Designing an antibody Fv against a Photorhabdus putative hydrolase

The binder covers a mostly helical surface, with an adjoining loop, on a putative hydrolase from Photorhabdus. Hydrophobic side chains lie there alongside polar and charged ones. All structures and changes in binding described here are predicted, not measured.

Target sequence: MYRWYLEAKIVQDADRLDALGAIGIARCIQVGMTFNSQLYSEIDPFCVDRIPDDKMYIVDHFYTKLFQLPETMLTEAGKNEASKRVLYMSGYLAQLNSEIQ

Starting design: VH: DVQLQESGPSLVKPSQTLSLTCSVTGDSITGDYWSWIRKFPGNRLEYMGYVEPGGTITYNPSLKSRISITRDTSKNQYYLDLNSVTTEDTATYYCANLVGDYWGQGTLVTVSA VL: DIVLTQSPATLSVTPGNSVSLSCRASQSVHNFLHWYQQKSHESPRLLIKFAKSLESGIPSRFSGSGSGTDFTLSINSVETEDFGMYFCQQQWGNPYTFGGGTKLEIK

Predicted structure:
């Protein structure tokens, strides 16, 4: 019974990790393009002065959901990997900011 | 579990290069992000830079002209070289992973003539 | 550089009482704000990551709150082992930066 619960936690963490990191960025953009979402808000791309709206903007999904995922992980290994992937994603946004200036 | 240990000289003369090694055990250095951080007298901490699993390096811009971070995956070690040091580089130097859940013990490096 | 301003610089407390430590960022760091403890002659120890997520092995009397520019570390019922330095750190902008620290000491 304990082994079944641990295996379920590992599977759930693995599913959530697919939303993060380099793979997660690619997936997020692919889904957004399928629904014709805009990549980012032209007024406030990185949600400095506005509430994120991930229905309208792909980048806003990073703030509303993806950056919260490390605290939802069920295993320590999952938390550690999610934290690394989220930090990678924040670097992607920093680079994006430098390019759209 | 994962352990980090700094090694290198405790005394460096001005204008020389400060060279430190971080030895990592319990995990492969290609599986994580590895950083150098220093603490000056007076409790001011400064993030110096880090290396990604794929080998890409990010440096603190204030140090970019003097700093080099490298790694040797066969020895499971990564390195700090800080060129042209002055007494203002006197600090305790730490290696750590980027998430910050593993730290070395720190090594005090004094820059003095 | 993103400046993190910690207050108070020193906080004296009798064990058993609760405290709150403040960290303010010069610009939004969203939830990319972490808290460390450092005792004398020890390396920093991660307490809270991403403003609110308690690190494994850290007692539940520690908690974090805030987002954007204003962050708080709270310690309920301070114990003698909690005395030392506390630093906040941001990992939103390069270079990553630390606050100047708050010293928690016995009253």
């Amino acid at each position: 019974m304990y082994r079944w619960y641990l295996e379920a936690k590992i599977v759930q963490d693995a599913d959530r990790l697919d939303a993060l990191g380099a793979i997660g960025i690619a997936r997020c953009i692919q889904v957004g393009m399928t629904f014709n979402s805009q990549l980012y808000s032209e007024i406030d791309p990185f949600c400095v002065d506005r509430i994120p709206d991930d229905k309208m903007y792909i980048v806003d999904h990073f703030y509303t959901k993806l950056f919260q995922l490390p605290e939802t992980m069920l295993t320590e290994a999952g938390k550690n990997e999610a934290s690394k992937r989220v930090l990678y994603m924040s670097g992607y946004l920093a680079q994006l900011n430098s390019e759209i200036q | 579990d994962v352990q980090l240990q700094e090694s290198g000289p405790s005394l460096v003369k001005p204008s020389q290069t400060l060279s430190l090694t971080c030895s990592v055990t319990g995990d492969s250095i290609t599986g994580d992000y590895w950083s150098w951080i220093r603490k000056f007298p007076g409790n001011r901490l400064e993030y110096m830079g880090y290396v990604e699993p794929g080998g890409t390096i990010t440096y603190n811009p204030s140090l970019k002209s003097r700093i080099s971070i490298t790694r040797d995956t066969s020895k499971n070690q990564y390195y700090l070289d800080l060129n042209s040091v002055t007494t203002e580089d006197t600090a305790t130097y730490y290696c750590a992973n980027l998430v910050g859940d593993y730290w070395g013990q720190g090594t005090l490096v004094t820059v003095s003539a | 550089d993103i400046v993190l301003t910690q207050s108070p610089a020193t906080l004296s407390v009798t064990p058993g009482n609760s405290v709150s430590l403040s960290c303010r960022a010069s610009q939004s760091v969203h939830n990319f704000l972490h808290w460390y403890q450092q005792k004398s002659h020890e390396s920093p120890r991660l307490l809270i990551k991403f403003a609110k997520s308690l690190e494994s092995g850290i007692p539940s009397r520690f908690s974090g709150s805030g987002s954007g520019t204003d962050f708080t570390l709270s310690i309920n019922s301070v114990e003698t082992e909690d005395f030392g330095m506390y630093f906040c750190q941001q990992q939103w902008g390069n270079p990553y930066t630390f606050g100047g620290g708050t010293k928690l000491e016995i009253k």

Binder residues are marked HC (heavy chain) or LC (light chain); unmarked residues are the target's. Numbering is sequential along each chain, not by an antibody scheme. Each round modifies the baseline, the best design so far.

Round 1. HC Val99 rests against Ser83 and Lys84, while HC Pro53 makes no lasting contact. LC His30 touches Tyr63 and hydrogen-bonds to Phe46's backbone, and LC Gln91 meets Leu87. Are HC Pro53Glu, HC Val99Leu, LC His30Lys and LC Gln91Asn together an upgrade? Prediction: No, a large downgrade. No reliable complex emerges, so no single substitution can be blamed.

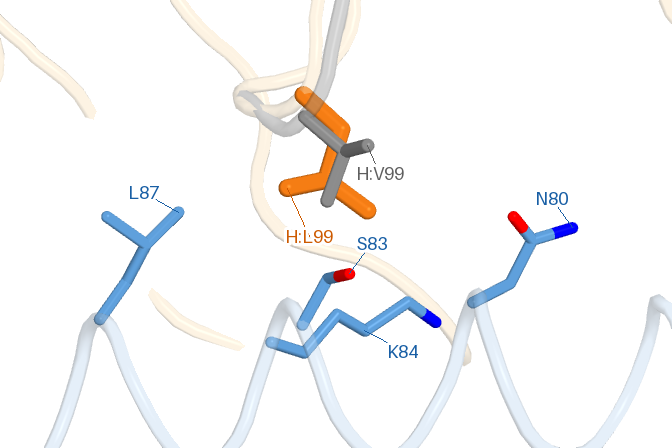
HC Val99Leu near Ser83, Lys84 and Leu87, with the old side chain gray, the new one orange and target residues blue. Only one of the repeated predictions is pictured each time, with dashes for its possible hydrogen bonds; a bond that most other predictions lack is treated as absent in the text.

Round 2. LC Phe32 lies against Phe67, Val86, Leu87 and Ser90. LC Leu54 grazes Lys79, LC Ser56 meets Glu76, and HC Tyr102 has no steady partner. Does combining HC Tyr102Phe, LC Phe32Ile, LC Leu54Phe and LC Ser56Ala help or hurt binding? Prediction: It hurts badly, leaving the pose uncertain. Losing the central aromatic ring is a plausible cause, though not an isolated one.

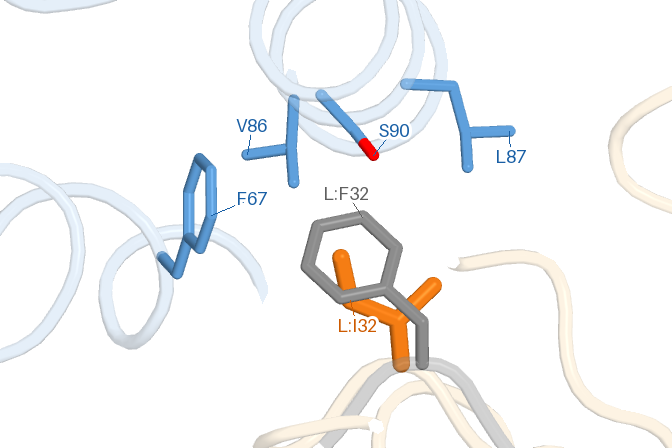
LC Phe32Ile beside Phe67, Val86, Leu87 and Ser90.

Round 3. HC Asp32 forms a salt bridge with Lys84, which HC Tyr33 also touches. LC Asn31 hydrogen-bonds to Phe67's backbone, and LC Ser53 brushes Glu71. What is the expected effect of HC Asp32Leu, HC Tyr33Arg, LC Asn31Leu and LC Ser53Arg? Prediction: Greatly diminished binding, with no dependable pose. Removing an acid and adding a positive charge beside Lys84 may be responsible.

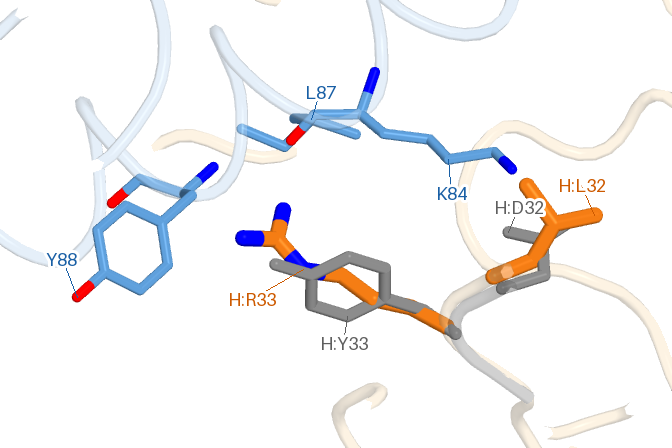
HC Tyr33Arg and HC Asp32Leu laid onto the earlier pose, near Lys84, Leu87 and Tyr88.

Round 4. LC Phe50, in CDR-L2, covers Pro70, Ser83, Val86 and Leu87. Can LC Phe50Trp be ordered without fear of losing binding? Prediction: Yes, binding should improve. Tryptophan keeps those contacts and hydrogen-bonds to Ser83, while LC Ser53 engages Glu71 and Lys79, and LC Leu54's backbone bonds to Lys79. The larger ring may help seat this loop. It joins the baseline.

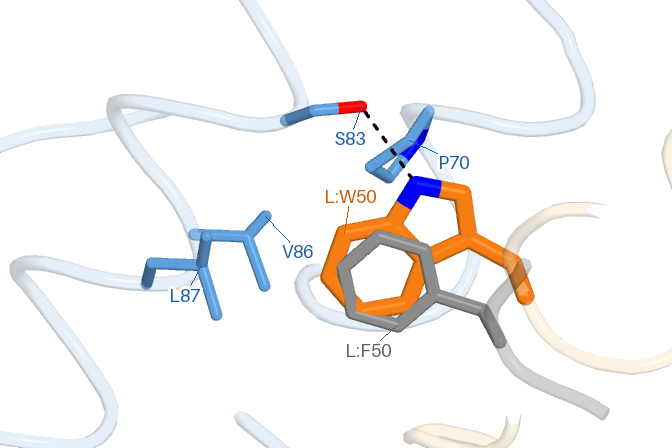
LC Phe50Trp among Pro70, Ser83, Val86 and Leu87.

Round 5. LC Asn31 bonds to Phe67's backbone; LC Gly93 and LC Pro95, in CDR-L3, make no lasting contact. How would you describe the impact of LC Asn31Arg, LC Gly93Met and LC Pro95Arg? Prediction: Positive, most likely, and all are carried forward. LC Arg31 touches Gln68 and pairs with Glu71. LC Met93 reaches Phe46, Leu93 and Ala94, its backbone bonding to Ser90, and LC Asn94 meets Ala94. LC Arg95 finds no partner, and round 4's gains at LC Ser53 and LC Leu54 vanish. Covering more hydrophobic surface plausibly helps, but the credit cannot be divided.

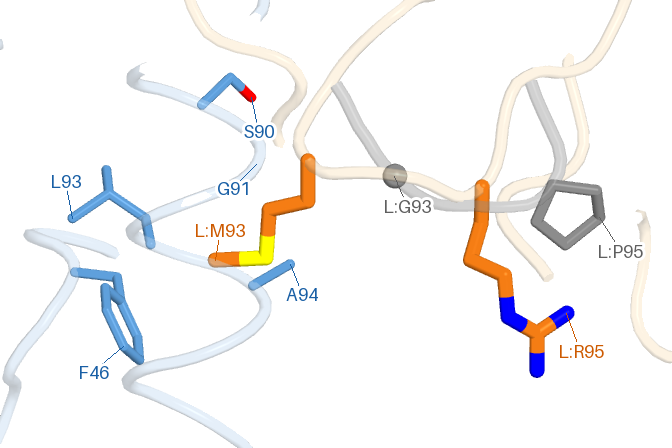
LC Gly93Met and LC Pro95Arg near Phe46, Ser90, Leu93 and Ala94, with the old binder laid onto the new pose.

Round 6. LC Trp50 covers Pro70, Ser83, Val86 and Leu87 and hydrogen-bonds to Ser83. Suppose someone swaps in LC Trp50Phe: is that an upgrade? Prediction: No, more of a wash. Phenylalanine gives up Pro70 and the hydrogen bond but keeps the rest, suggesting that either ring now suffices. The baseline retains tryptophan.

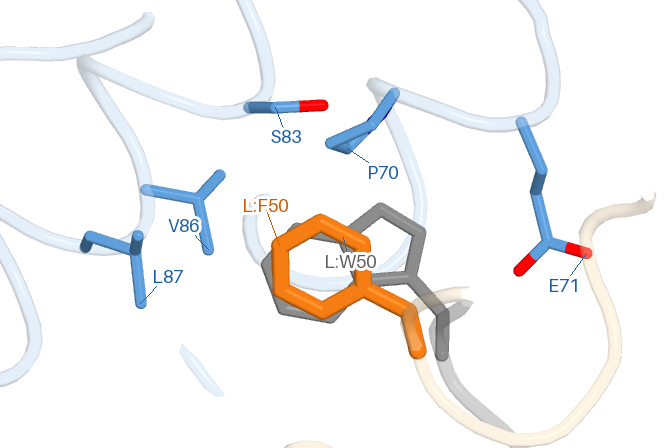
LC Trp50Phe near Pro70, Ser83, Val86 and Leu87.

Round 7. HC Leu98 and LC Gln91 both touch Leu87, and LC Lys52 skims Glu71. Are HC Leu98Lys, LC Lys52Ser and LC Gln91Asn an upgrade over the baseline? Prediction: No, a steep downgrade. HC Lys98 still meets Leu87 and LC Ser52 still skims Glu71, but LC Asn91 only grazes Leu87 and Ser90. LC Arg31, LC Phe32 and LC Trp92 also lose contacts. A charge and a shorter side chain probably make poor surroundings for hydrophobic Leu87.

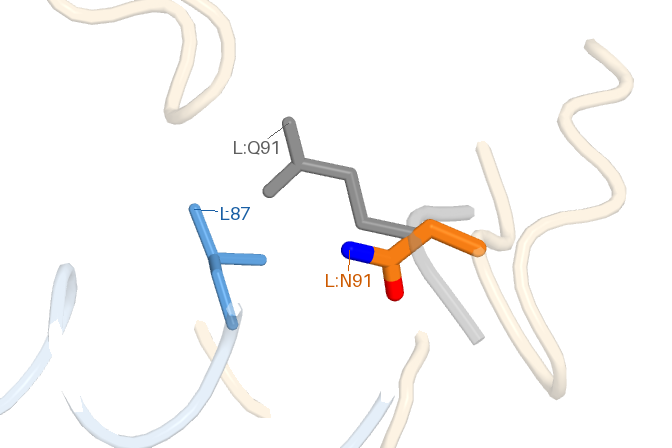
LC Gln91Asn beside Leu87.

Round 8. LC Arg31 touches Gln68 and forms a salt bridge with Glu71. Does LC Arg31Lys help or hurt binding? Prediction: It hurts. Lysine keeps both partners and even hydrogen-bonds to Gln68. Despite small gains elsewhere, LC Phe32 loses Leu87 and Ser90, and LC Trp50 loses its hydrogen bond. The local contacts do not explain the drop; a shifted fit might.

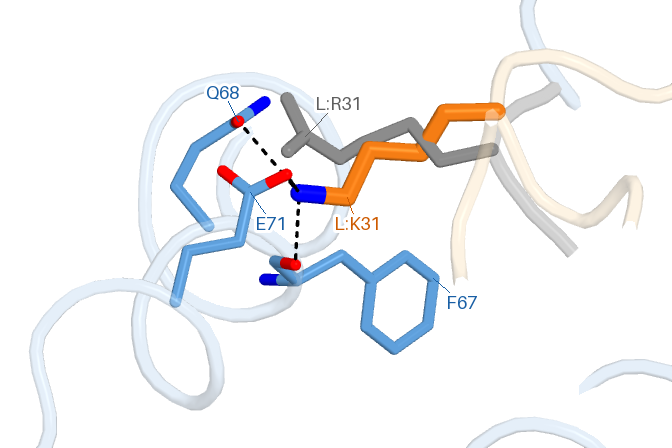
LC Arg31Lys near Phe67, Gln68 and Glu71.

Round 9. HC Leu98 touches Leu87, LC Arg31 engages Gln68 and Glu71, and LC Ser53 brushes Glu71. In short, what should HC Leu98Val, LC Arg31Asn and LC Ser53Asn do to binding? Prediction: Little or nothing, so the baseline stands. HC Val98 keeps Leu87, LC Asn31 regains Phe67's backbone, and LC Asn53 meets Glu71. HC Tyr33 bonds to Tyr88's backbone, while LC Phe32 and LC Trp50 lose Leu87. Gains may offset losses, and the LC Arg31 salt bridge appears replaceable.

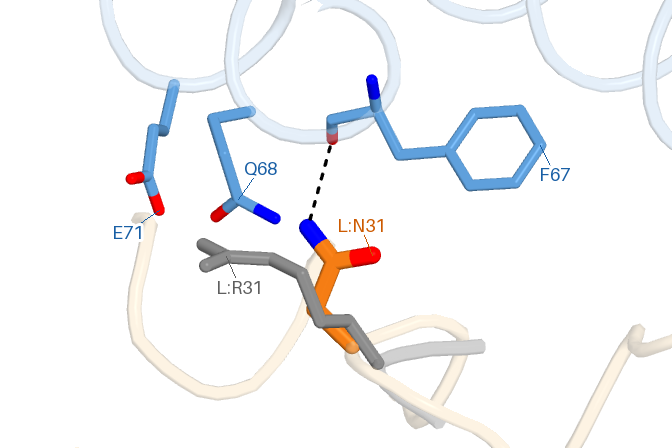
LC Arg31Asn near Phe67, Gln68 and Glu71.

Round 10. LC Trp92 spans Tyr63, Phe67, Ser90 and Leu93. Is LC Trp92Lys safe to order? Prediction: No, binding likely drops. Lysine merely brushes Val48. HC Tyr33 gains contacts, but LC Phe32 loses some and the HC Asp32 salt bridge breaks. A flexible, charged chain is probably a poor replacement for a ring on this largely hydrophobic patch.

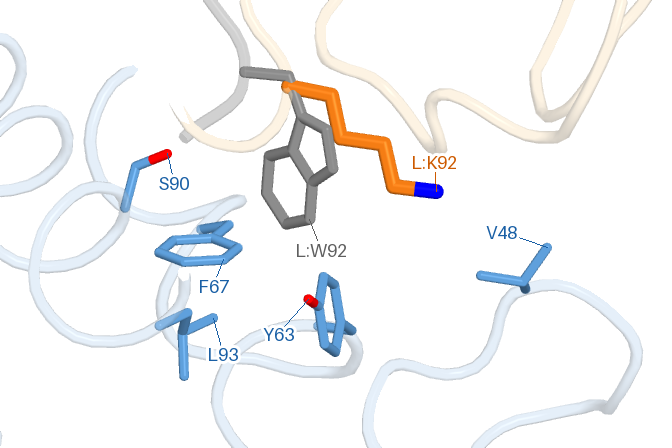
LC Trp92Lys near Val48, Tyr63, Phe67, Ser90 and Leu93.

Round 11. By now HC Val99 only grazes Ser83, Lys84 and Leu87, and LC His30 touches just Tyr63. What is the impact of HC Val99Leu with LC His30Lys? Prediction: Most likely positive, and both enter the baseline. HC Leu99 settles against those same residues, while LC Lys30 keeps Tyr63 and hydrogen-bonds to the backbones of Phe46 and Cys47. Longer side chains seem to close the gaps. Both appear in round 1, so that setback probably reflects its other substitutions or the earlier background.

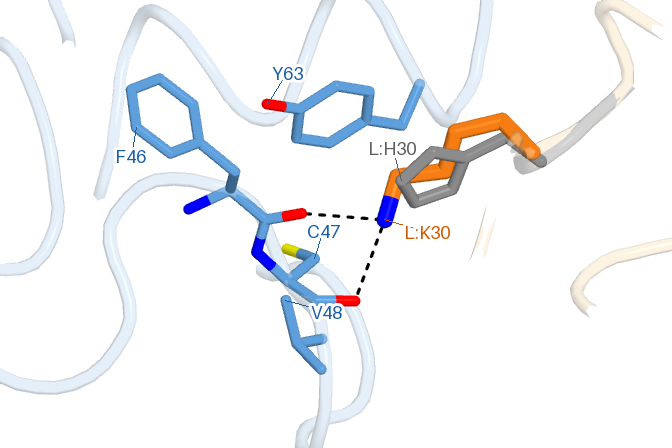
LC His30Lys beside Phe46, Cys47, Val48 and Tyr63.

Round 12. LC Trp50 bonds to Ser83 and covers Ser83, Val86 and Leu87; LC Gln91 also touches Leu87. Would swapping in LC Trp50Phe and LC Gln91Asp be an upgrade? Prediction: No, a downgrade. LC Phe50 loses Leu87 and the hydrogen bond, and LC Asp91 only skims Leu87 and Ser90. Since phenylalanine alone is neutral in round 6, the short, charged aspartate is the likelier cause.

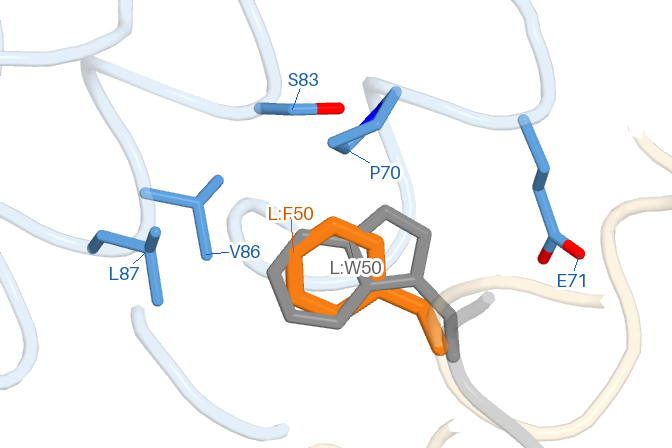
LC Trp50Phe near Ser83, Val86 and Leu87.

Round 13. HC Asp101 grazes Asn80, and LC Asn94 touches Ala94. LC Trp50 lies over Ser83, Val86 and Leu87, and LC Trp92 over Tyr63, Phe67, Ser90 and Leu93. Are HC Asp101Asn, LC Trp50Phe, LC Trp92Tyr and LC Asn94Asp an upgrade? Prediction: Yes, and all are kept. LC Tyr92 narrows its contact to Tyr63 but hydrogen-bonds to it. The other new residues keep their partners, though LC Phe50 lacks the Ser83 hydrogen bond. LC Lys52 now pairs with Glu71, and HC Leu99 trades Leu87 for Asn80. The new polar interactions may outweigh the lost ones, but no substitution can claim the gain alone.

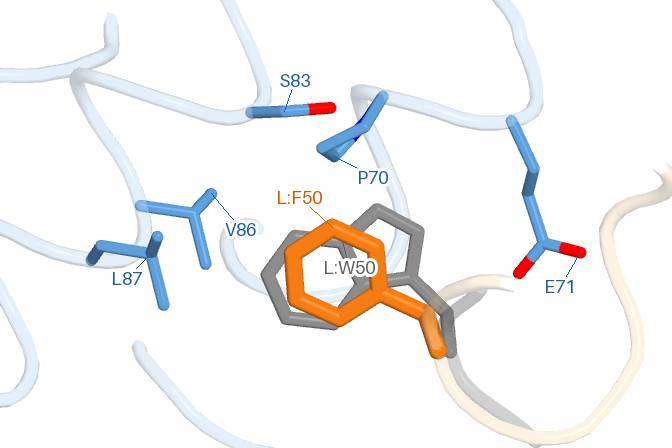
LC Trp50Phe beside Glu71, Ser83, Val86 and Leu87.

Round 14. HC Leu99 touches Asn80, Ser83 and Lys84. LC Tyr92 bonds to Tyr63, and LC Met93 covers Phe46, Leu93 and Ala94. Do HC Leu99Pro, LC Tyr92Trp and LC Met93Leu help or hurt binding? Prediction: They hurt severely. HC Pro99 only brushes Leu87, LC Leu93 misses Phe46, and LC Trp92 regains Phe67 and Leu93 but forfeits the hydrogen bond. The LC Lys52 salt bridge also goes. Tryptophan serves well in earlier baselines, so proline's rigidity or leucine's shorter reach is more suspect.

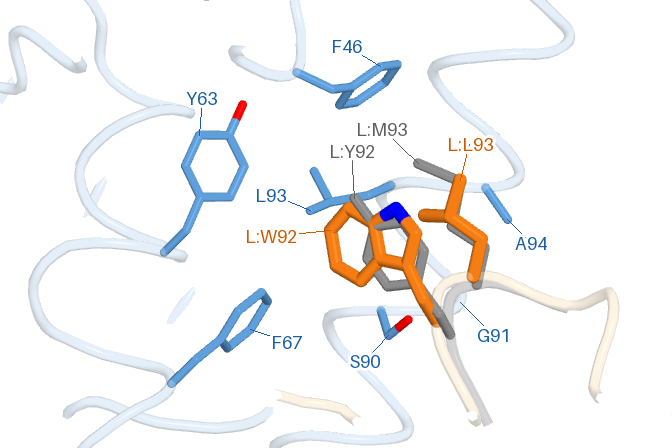
LC Met93Leu and LC Tyr92Trp near Phe46, Tyr63, Phe67, Leu93 and Ala94.

Round 15. HC Tyr33, in CDR-H1, rests against Lys84. What is the expected effect of HC Tyr33Asp? Prediction: Sharply diminished binding, with no trustworthy pose. An acid might seem to suit a lysine, but HC Asp32 already supplies one. The ring probably supports the lysine's hydrocarbon stem or the antibody's own loops.

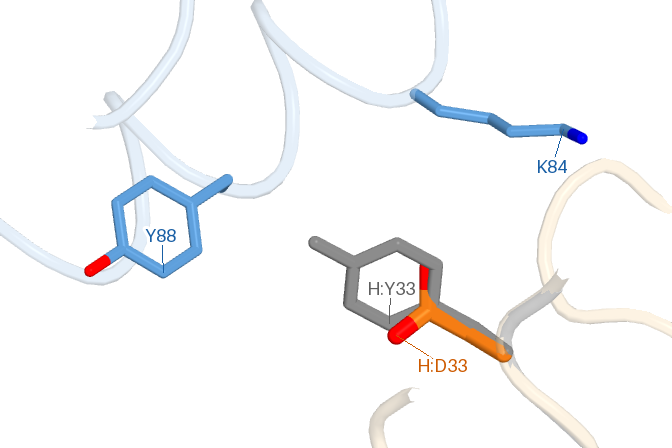
HC Tyr33Asp laid onto the earlier pose, near Lys84 and Tyr88.

Round 16. In CDR-H3, HC Leu98 touches Leu87, and HC Leu99 meets Asn80, Ser83 and Lys84. LC Lys52 pairs with Glu71, and LC Asp94 touches Ala94. Can HC Leu98Pro, HC Leu99Lys, LC Lys52Thr and LC Asp94Tyr be ordered without losing binding? Prediction: No, binding likely plummets, and the pose is unresolved. Proline could distort the loop, and lysine could repel Lys84, though neither is tested alone.

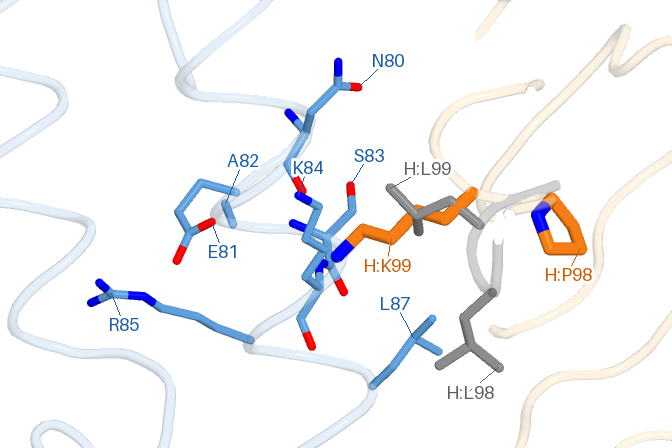
HC Leu99Lys and HC Leu98Pro laid onto the earlier pose, near Asn80, Ser83, Lys84 and Leu87.

Round 17. LC Arg31 engages Gln68 and Glu71; LC Phe50 covers Ser83, Val86 and Leu87; LC Met93 reaches Phe46, Leu93 and Ala94. How would you describe the impact of LC Arg31Lys, LC Phe50Tyr and LC Met93Asp? Prediction: Strongly negative, most likely, with no credible complex. The lysine is already unfavorable in round 8, and an acid on a hydrophobic patch may compound the loss.

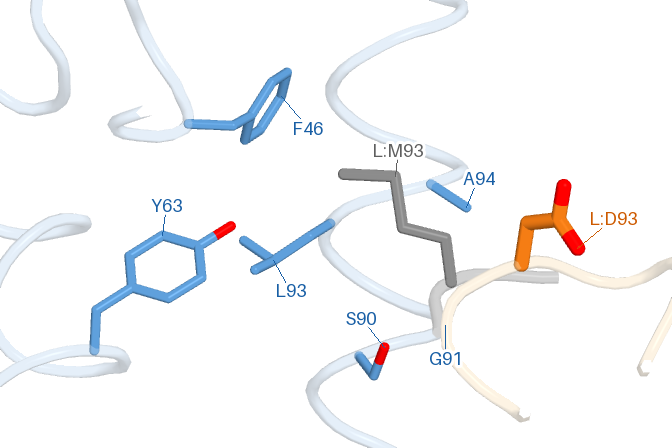
LC Met93Asp laid onto the earlier pose, near Phe46, Leu93 and Ala94.

The best design is the baseline from round 13, predicted to bind far better than the start and with a confidently modelled interface. It carries HC Val99Leu and Asp101Asn, plus LC His30Lys, Asn31Arg, Trp92Tyr, Gly93Met, Asn94Asp and Pro95Arg.

Final design: VH: DVQLQESGPSLVKPSQTLSLTCSVTGDSITGDYWSWIRKFPGNRLEYMGYVEPGGTITYNPSLKSRISITRDTSKNQYYLDLNSVTTEDTATYYCANLLGNYWGQGTLVTVSA VL: DIVLTQSPATLSVTPGNSVSLSCRASQSVKRFLHWYQQKSHESPRLLIKFAKSLESGIPSRFSGSGSGTDFTLSINSVETEDFGMYFCQQQYMDRYTFGGGTKLEIK

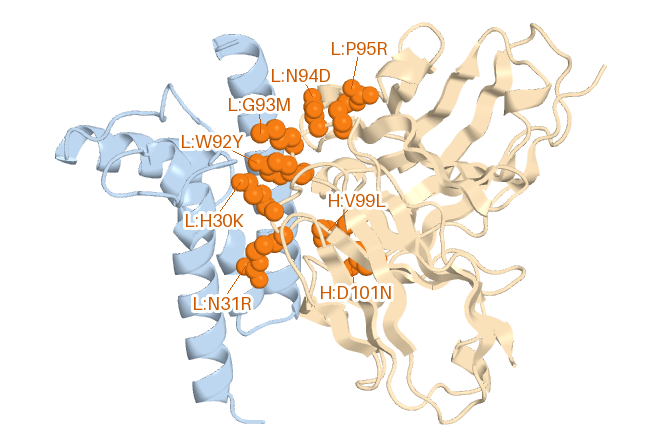
The final complex, with the target pale blue, the binder pale orange and side chains that differ from the start as orange spheres.

For this target, the predictions favor a hydrophobic center around Phe67, Val86 and Leu87, covered by LC Phe32, phenylalanine or tryptophan at LC 50, LC Gln91 and a nonpolar residue at HC 98. They favor an aromatic ring at LC 92 against Tyr63, and methionine at LC 93 reaching Phe46, Leu93 and Ala94. Around the rim, HC Asp32, HC Tyr33 and HC Leu99 surround Lys84, LC Lys30 bonds to the target loop's backbone, and LC Arg31 and LC Lys52 face Glu71.

The clearest substitutions to avoid, each tested alone, are aspartate at HC 33 and lysine at LC 31 or LC 92. With evidence only from combinations, the predictions also disfavor shortening LC Gln91, removing the LC Phe32 ring, placing an acid at LC 93, and putting proline or lysine at HC 98 or HC 99.